# Changes to a minibinder against bis(5'-nucleosyl)-tetraphosphatase

Target, asymmetrical bis(5'-nucleosyl)-tetraphosphatase from the PVC group: MPQSLKSCGVLITRGDPIDSFLLMEHADRWDLPKGHVDPGETDIECALREMEEETGIPRSAVQLDPDFSFVQRYEVCNKRTNGVWVPKTLLIFLGTLVEDSPITLTEHIGCRWFPWAPPHMIQTRAIDPLLEAVEAYLRDKP

Starting minibinder, 82 residues: QYEEFYRNANLSPEDQAQFREIYRMFREFFEQRLRQQSGGGLSRAERKRQGRQDFDEFYREFRRQDPNLSPDLREAIFLAFN

The two are predicted to dock like this:
């Protein structure tokens, strides 16, 4: 039976209204703090743990929006899957930084606060659709 | 299954052909790393870190050999193999 994978992460934003958001640098592209769900872990617990591990931002410094999530589904083939193609779900929560927190890099080579200036053209497959969904969500929020 | 990924990823026919070649190269790289790594004694966190390091090494070598890879194909590779 095919195995499936799930990763959870956070788009960390600053400002009210949002004025910037955090991306992490991996090789020659941008990414989000995220990682695979551990056994017994909820999706939110995973997203916050991975955020803490990868950015050093404590979960107490970020407030997640309970009404937003973004789901992207695709197939992966890597060492974790033993070279077999498996379905993967990426789940991203929307977080607001509520306390200033320094960033400590662990597995990424850099990070940057991008200005919130839709429409965004940063990375067509992995980043831009999320930012569009956030923009639409914020526009429709009472 | 990976054929549907290509269609859903909306790669050009040229990029689809190149993706298949890159996948073959990645398979060879991955299989060689499995033979070299017996796996004894590594924690889950250590295996996660090793997997990231292996992908980063593959990607760096691949990019050095093919510096003109389209941005769209680069992103598709990252989603698929990382």
């Amino acid at each position: 039976m095919p195995q499936s994978l799930k990763s959870c992460g956070v788009l960390i934003t600053r400002g009210d209204p949002i004025d910037s958001f955090l991306l992490m640098e991996h090789a020659d592209r941008w990414d989000l703090p995220k990682g695979h769900v551990d056994p017994g872990e909820t999706d939110i617990e995973c997203a916050l743990r991975e955020m803490e591990e990868e950015t050093g931002i404590p979960r107490s410094a970020v407030q997640l929006d309970p009404d937003f999530s973004f789901v992207q589904r695709y197939e992966v083939c890597n060492k974790r899957t033993n070279g077999v193609w498996v379905p993967k779900t990426l789940l991203i929560f929307l977080g607001t930084l509520v306390e200033d927190s320094p960033i400590t890099l662990t597995e990424h080579i850099g990070c940057r606060w991008f200005p919130w200036a839709p429409p965004h053209m940063i990375q067509t497959r992995a980043i831009d659709p999320l930012l569009e969904a956030v923009e639409a969500y914020l526009r429709d929020k009472p | 299954q990976y054929e549907e990924f290509y269609r859903n990823a909306n790669l050009s026919p040229e990029d689809q052909a190149q993706f298949r070649e890159i996948y073959r190269m990645f398979r060879e790289f991955f299989e060689q790393r499995l033979r070299q790594q017996s796996g004894g004694g590594l924690s889950r966190a250590e295996r996660k870190r090793q997997g990231r390091q292996d992908f980063d090494e593959f990607y760096r070598e691949f990019r050095r050999q093919d510096p003109n890879l389209s941005p769209d194909l680069r992103e598709a590779i990252f989603l698929a193999f990382n």

Binder helix 2 lies against target C77 to W85, and helix 3 faces a polar surface that includes target H26, D28, E50 and E107. Helix 4 reaches target R29, Y74, C77, W85 and the Q123 to A126 loop.

All structures and effects on binding here are computational predictions, not measurements. Each candidate is made from the working design, meaning the best design so far.

## Y23F, D54E and D56V

With Y23F, D54E and D56V included, the binder is predicted to underperform the starting design. Binder Y23 loses the hydroxyl available for its hydrogen bond to target W85, and valine cannot keep the bond from binder D56 to target H26. D54E lengthens the side chain paired with target K79. The candidate has no reliable pose, so lost hydrogen bonding is only a possible cause. The starting design stays.

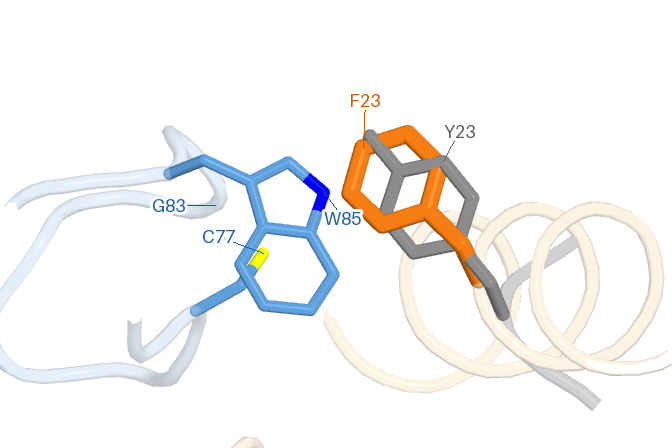
Y23F beside target C77, G83 and W85, with the old side chain gray, the new one orange and target residues blue. Only one of the repeated predictions is pictured each time, with dashes for its possible hydrogen bonds; a bond that most other predictions lack is treated as absent in the text.

## F19R, R44E and R74L

In this binder, F19R, R44E and R74L sharply reduce predicted binding. Beforehand, binder F19 rests on target W85, R44 grazes target P39, and R74 forms a salt bridge with target D28. The candidate cannot be placed with confidence and is dropped. Adding charge at an aromatic contact and removing it from a salt bridge could both contribute.

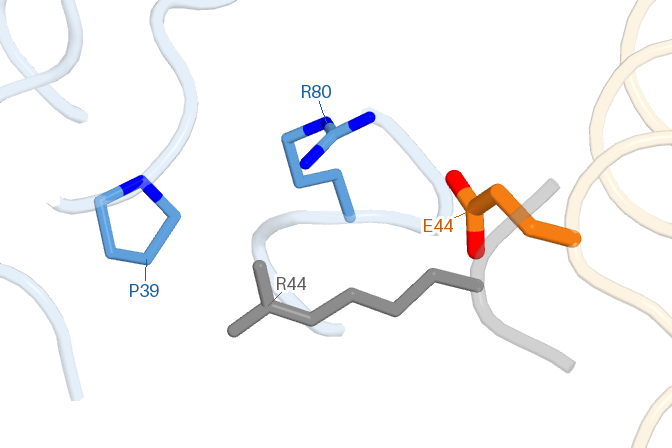
R44E with target P39 and R80.

## Q1S, N8Q and F78Q

Together, Q1S, N8Q and F78Q improve predicted affinity. Binder F78 lies against target H26 and R29, whereas Q78 touches and hydrogen-bonds to R29, a natural partner for an amide oxygen.

The binder's N-terminal end also engages: the S1 backbone bonds to target E75, and Q8 brushes target R73 to E75. Binder E4 and F5 gain contacts with target E75 and W85 respectively, while binder F19 leaves W85. Either region may explain the gain, and all three changes enter the working design.

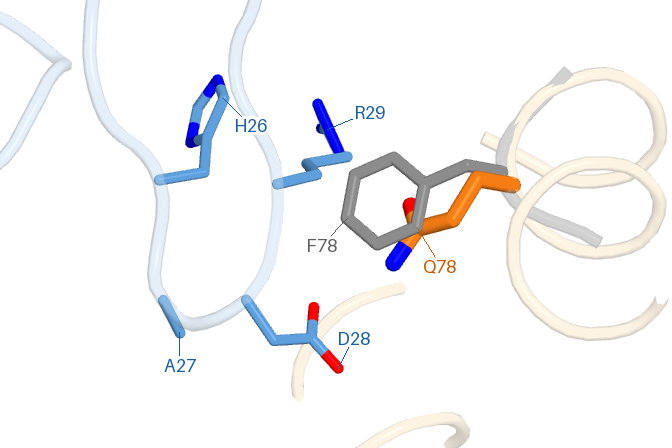
F78Q with target H26, A27, D28 and R29.

## Y23L, R63Y and E75Q

The combination of Y23L, R63Y and E75Q counts as a heavy loss for predicted binding. In the working design, binder Y23 hydrogen-bonds to target W85, R63 pairs with target D28, and E75 bonds to the backbone of target T124, R125 and A126. A carboxylate suits a run of backbone NH groups better than a neutral amide does, but no dependable pose confirms this as the cause. None of the changes is kept.

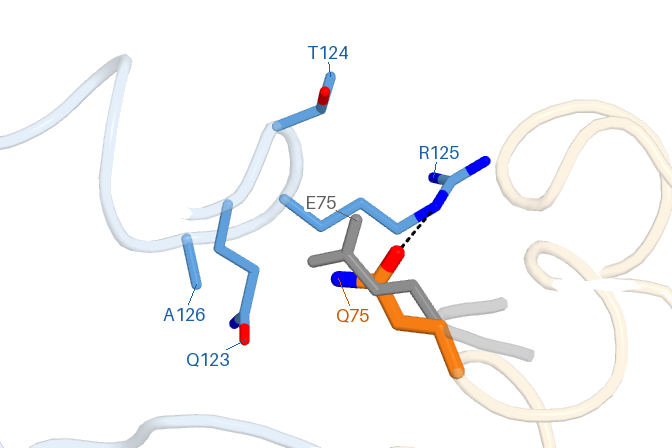
Binder E75Q with target Q123 to A126.

## R27Q and Y59L

For R27Q and Y59L, the predicted binding verdict is favorable. Binder position 27 has no lasting target contact before or after, and Y59L gives up packing and a hydrogen bond with target D28. Elsewhere, binder Q37 gains a bond to target K79, and binder K48 and R52 settle against target E107 and H26 respectively. Binder Q78 loses its bond to target R29. The contacts do not clearly explain the gain. Both changes carry forward.

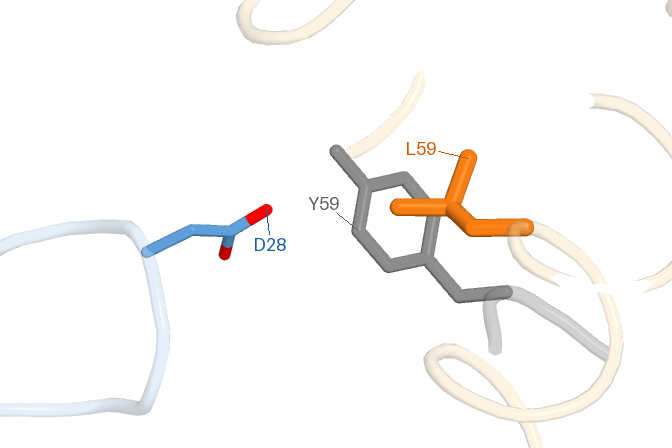
Y59L with target D28.

## Y2L, E4A and R52D

With Y2L, E4A and R52D included, the binder is expected to outbind the working design. Binder L2 and A4 preserve contact with target W85 and E75 respectively, and alanine removes a negative charge beside that glutamate. R52D trades a salt bridge with target E107 for one with target R29 and a hydrogen bond to target H26. Better charge matching may be the reason, although binder D56 now sits near the like-charged target D28. All three changes are kept.

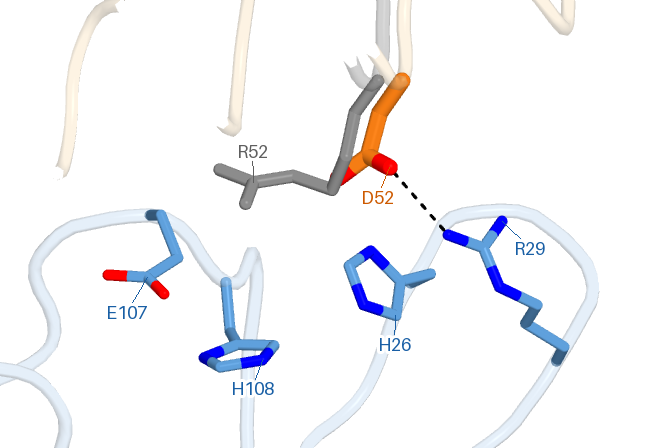
R52D with target H26, R29, E107 and H108.

## S1K, K48H and E75Y

In this binder, S1K, K48H and E75Y greatly reduce modelled binding. Binder S1 normally bonds through its backbone to target E75, and binder K48 forms salt bridges with target E54 and E107 that a mostly neutral histidine is unlikely to keep. Tyrosine replaces the binder carboxylate that holds the target's T124 to A126 backbone. With no trustworthy pose, these costs are inferred. The candidate is set aside.

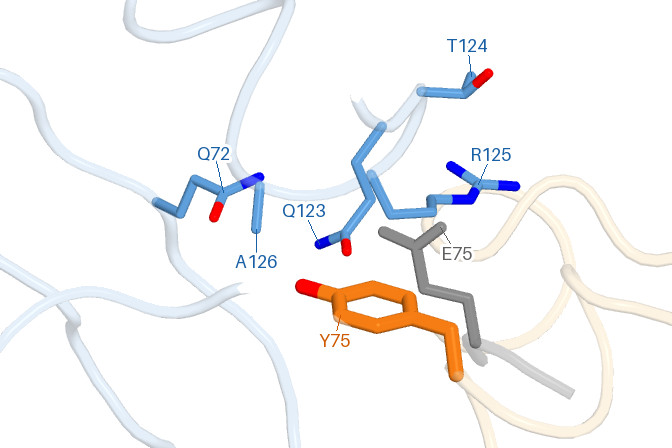
Binder E75Y with target Q72 and Q123 to A126.

## F30L and A80V

Together, F30L and A80V weaken predicted affinity. Binder F30 covers target K79, N82 and G83, while the smaller leucine meets target N78 and K79. Binder V80 keeps the backbone bond to target C77 and adds contact with target V76, yet binder F19 and F81 both leave target W85. Lost aromatic packing may outweigh the new contacts, which include a salt bridge from binder D54 to target K79. Neither change is kept.

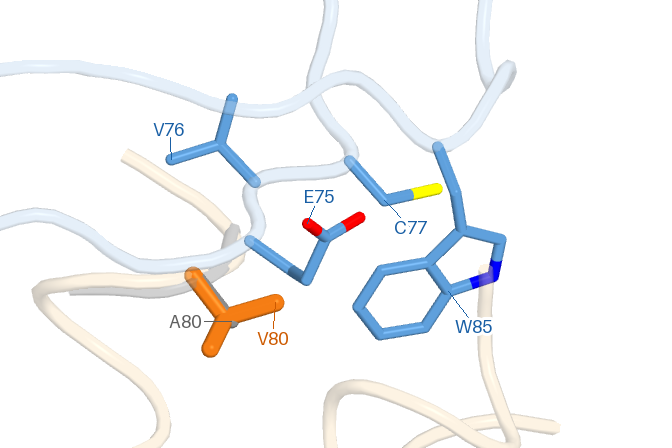
A80V with target E75, V76, C77 and W85.

## F30Q, R44A and E75R

F30Q, R44A and E75R amount to a large loss for computed binding. They remove the binder's ring against target K79, N82 and G83, its salt bridges to target D38, E50 and E53, and its carboxylate at the target's T124 to A126 backbone. Binder R75 might also repel target R125. No reliable pose emerges to separate these effects, and the working design stands.

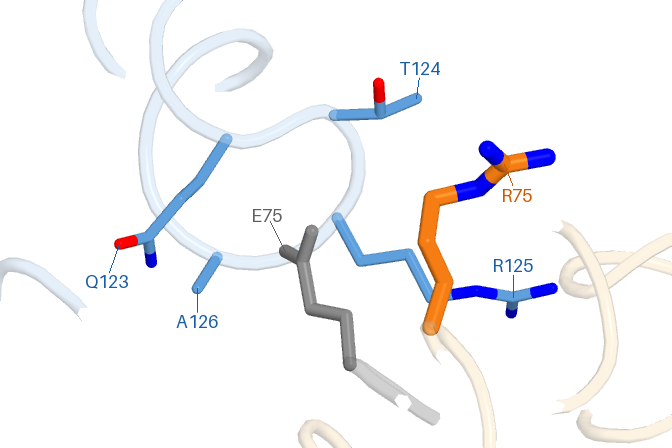
Binder E75R, laid onto the earlier design's pose, with target Q123 to A126.

## F30W and K48E

For F30W and K48E, the predicted verdict is strongly unfavorable. Binder W30 touches the same target residues as F30. K48E, however, loses salt bridges with target E54 and E107 and a bond to the target K34 backbone, and puts a negative charge near target E50 and E54. Repulsion is the likelier explanation, although neither change is tested alone. Both are dropped.

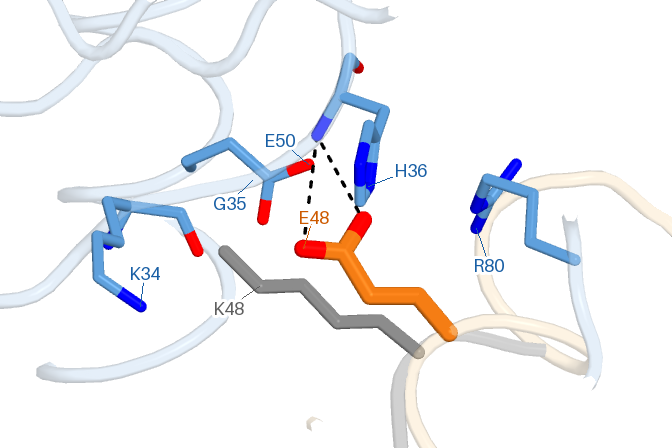
K48E with target K34, G35, H36, E50 and R80, with the old binder laid onto the new pose.

## A45V, L79W and A80T

With A45V, L79W and A80T included, the binder is predicted to trail the working design. Binder V45 firms up a faint contact with target T106. Binder W79 keeps target Y74 and exchanges R125 for L90 and A126, while binder T80 retains alanine's contacts. Meanwhile, binder E75 loses its bond to target A126 and binder F81 leaves target W85. Extra bulk may unseat helix 4, and the changes are not kept.

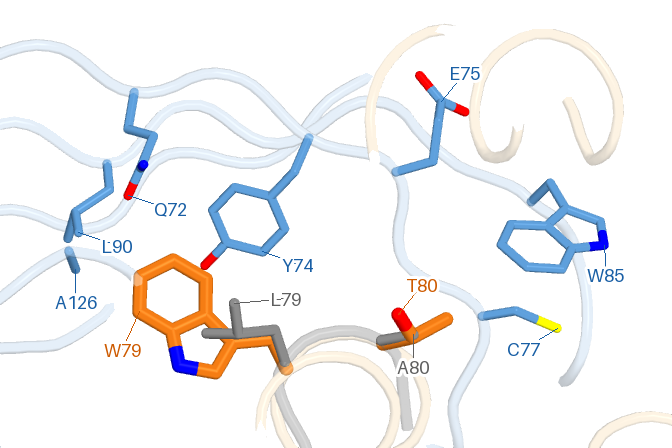
L79W and A80T with target residues including Y74, C77, W85, L90 and A126.

## F30T, L34D and A45K

In this binder, F30T, L34D and A45K reduce predicted binding. Binder D34 and K45 turn glancing contacts into salt bridges with target K79 and E53 respectively, though K45 also approaches the positive target R49. Binder T30 loses the ring's contacts with target K79, N82 and G83, and binder D52 no longer pairs with target R29. The new charge pairs apparently fail to compensate, so the working design stays.

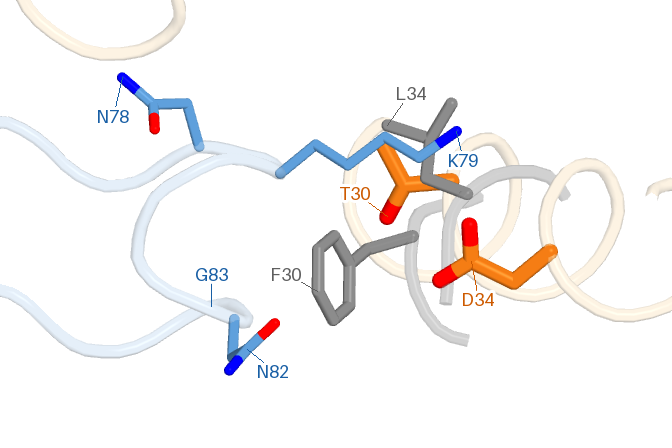
F30T and L34D with target N78, K79, N82 and G83.

## S1H, Q8M and E75L

Together, S1H, Q8M and E75L severely weaken predicted affinity. Binder S1 bonds to target E75 through its backbone, and binder Q8 only skims the same strand. Leucine at binder position 75 cannot accept hydrogen bonds from the target's T124 to A126 backbone, which makes it the leading suspect, though the candidate's placement is uncertain. Nothing carries forward.

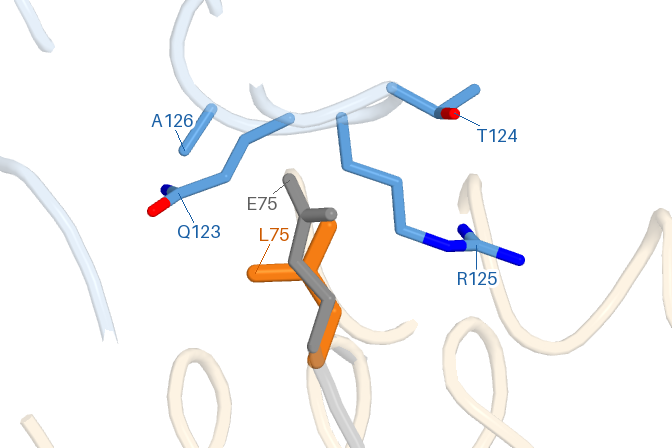
Binder E75L, laid onto the earlier design's pose, with target Q123 to A126.

## L2M, F5R and F30M

L2M, F5R and F30M count as a major setback for modelled binding. Binder M2 and R5 still touch target W85, and R5 forms a salt bridge with target E75, but binder S1 and A4 lose hold of that glutamate. Binder M30 meets target N78 and K79 while giving up target N82 and G83. A looser N-terminus and the missing ring at position 30 may both matter. The candidate is dropped.

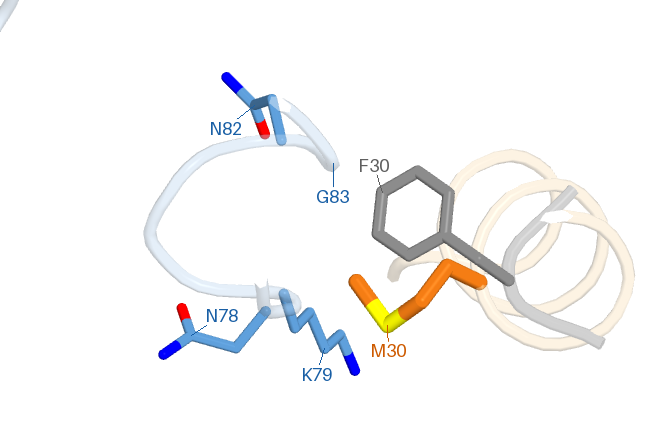
F30M with target N78, K79, N82 and G83.

## Q8L, Q78I and F81R

For Q8L, Q78I and F81R, the computed verdict is unfavorable. Binder L8 settles on target Y74, and I78 maintains contact with target R29. F81R gives up target W85 and gains a backbone bond to target N78, but brings a positive charge near target R29. Binder F30 also loses its target contacts. Repulsion and lost packing plausibly outweigh the gains, and the changes are not adopted.

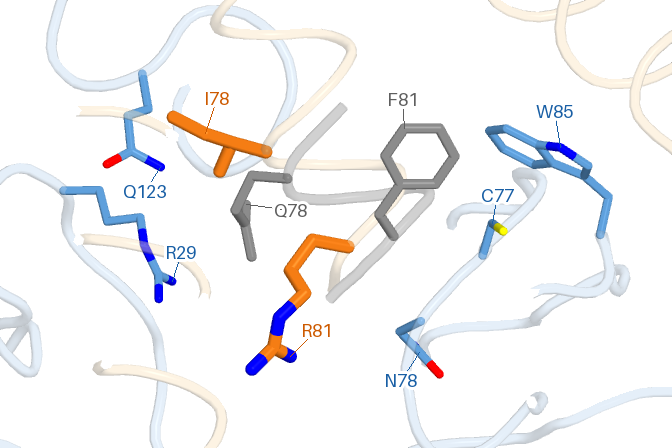
F81R and Q78I with target R29, C77, N78, W85 and Q123.

## L34A, R44Y and D72I

With L34A, R44Y and D72I included, the binder is expected to fall far short of the working design. Binder position 34 grazes target K79 either way. R44Y exchanges salt bridges with target D38, E50 and E53 for packing against target R80, and D72I reduces a salt bridge with target R125 to a faint touch. Binder K48 and D52 also lose their pairings with target E54 and R29 respectively. Lost charge complementarity probably explains the drop, and the changes are discarded.

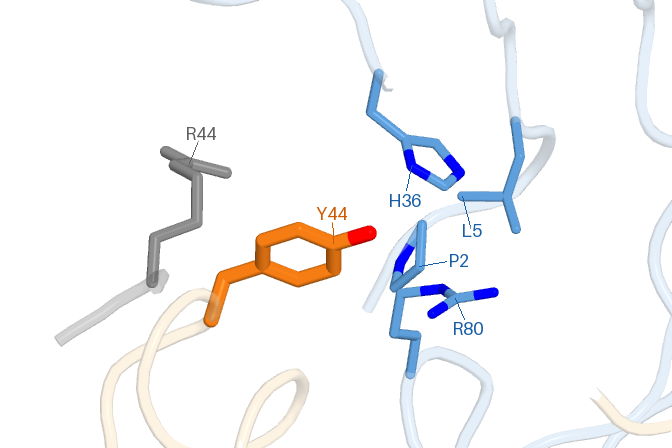
R44Y with target P2, L5, H36 and R80, with the old binder laid onto the new pose.

## The resulting design

The best design carries Q1S, Y2L, E4A, N8Q, R27Q, R52D, Y59L and F78Q. Its interface is confidently modelled, and its predicted binding is far better than the starting design's.

Final sequence: SLEAFYRQANLSPEDQAQFREIYRMFQEFFEQRLRQQSGGGLSRAERKRQGDQDFDEFLREFRRQDPNLSPDLREAIQLAFN

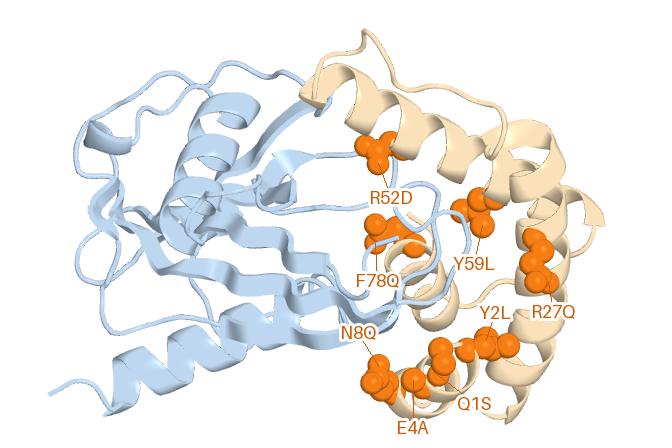
The final complex, with the target pale blue, the binder pale orange and side chains that differ from the start as orange spheres.

## What this target wants from a binder

Because the changes come in groups, preferences at single positions are inferences. The predictions most consistently favor glutamate at binder position 75, bonded to the target's T124 to A126 backbone. Every candidate with glutamine, tyrosine, arginine or leucine there fares far worse.

They also favor nonpolar and aromatic packing around target W85, supplied by binder L2, F5, F19, Y23 and F81, and phenylalanine at binder position 30 against target K79, N82 and G83. Binder L79 and the small A80, whose backbone bonds to target C77, appear preferable to bulkier residues.

Favored charges match the local surface. Binder R44 and K48 face the acidic patch of target D38, E50, E53, E54 and E107, and binder R74 pairs with target D28. Binder D52 and the polar Q78 suit target R29, while binder D72 suits target R125. The predictions argue against reversing or removing these charges, crowding helix 4, and giving up aromatic packing for a new salt bridge.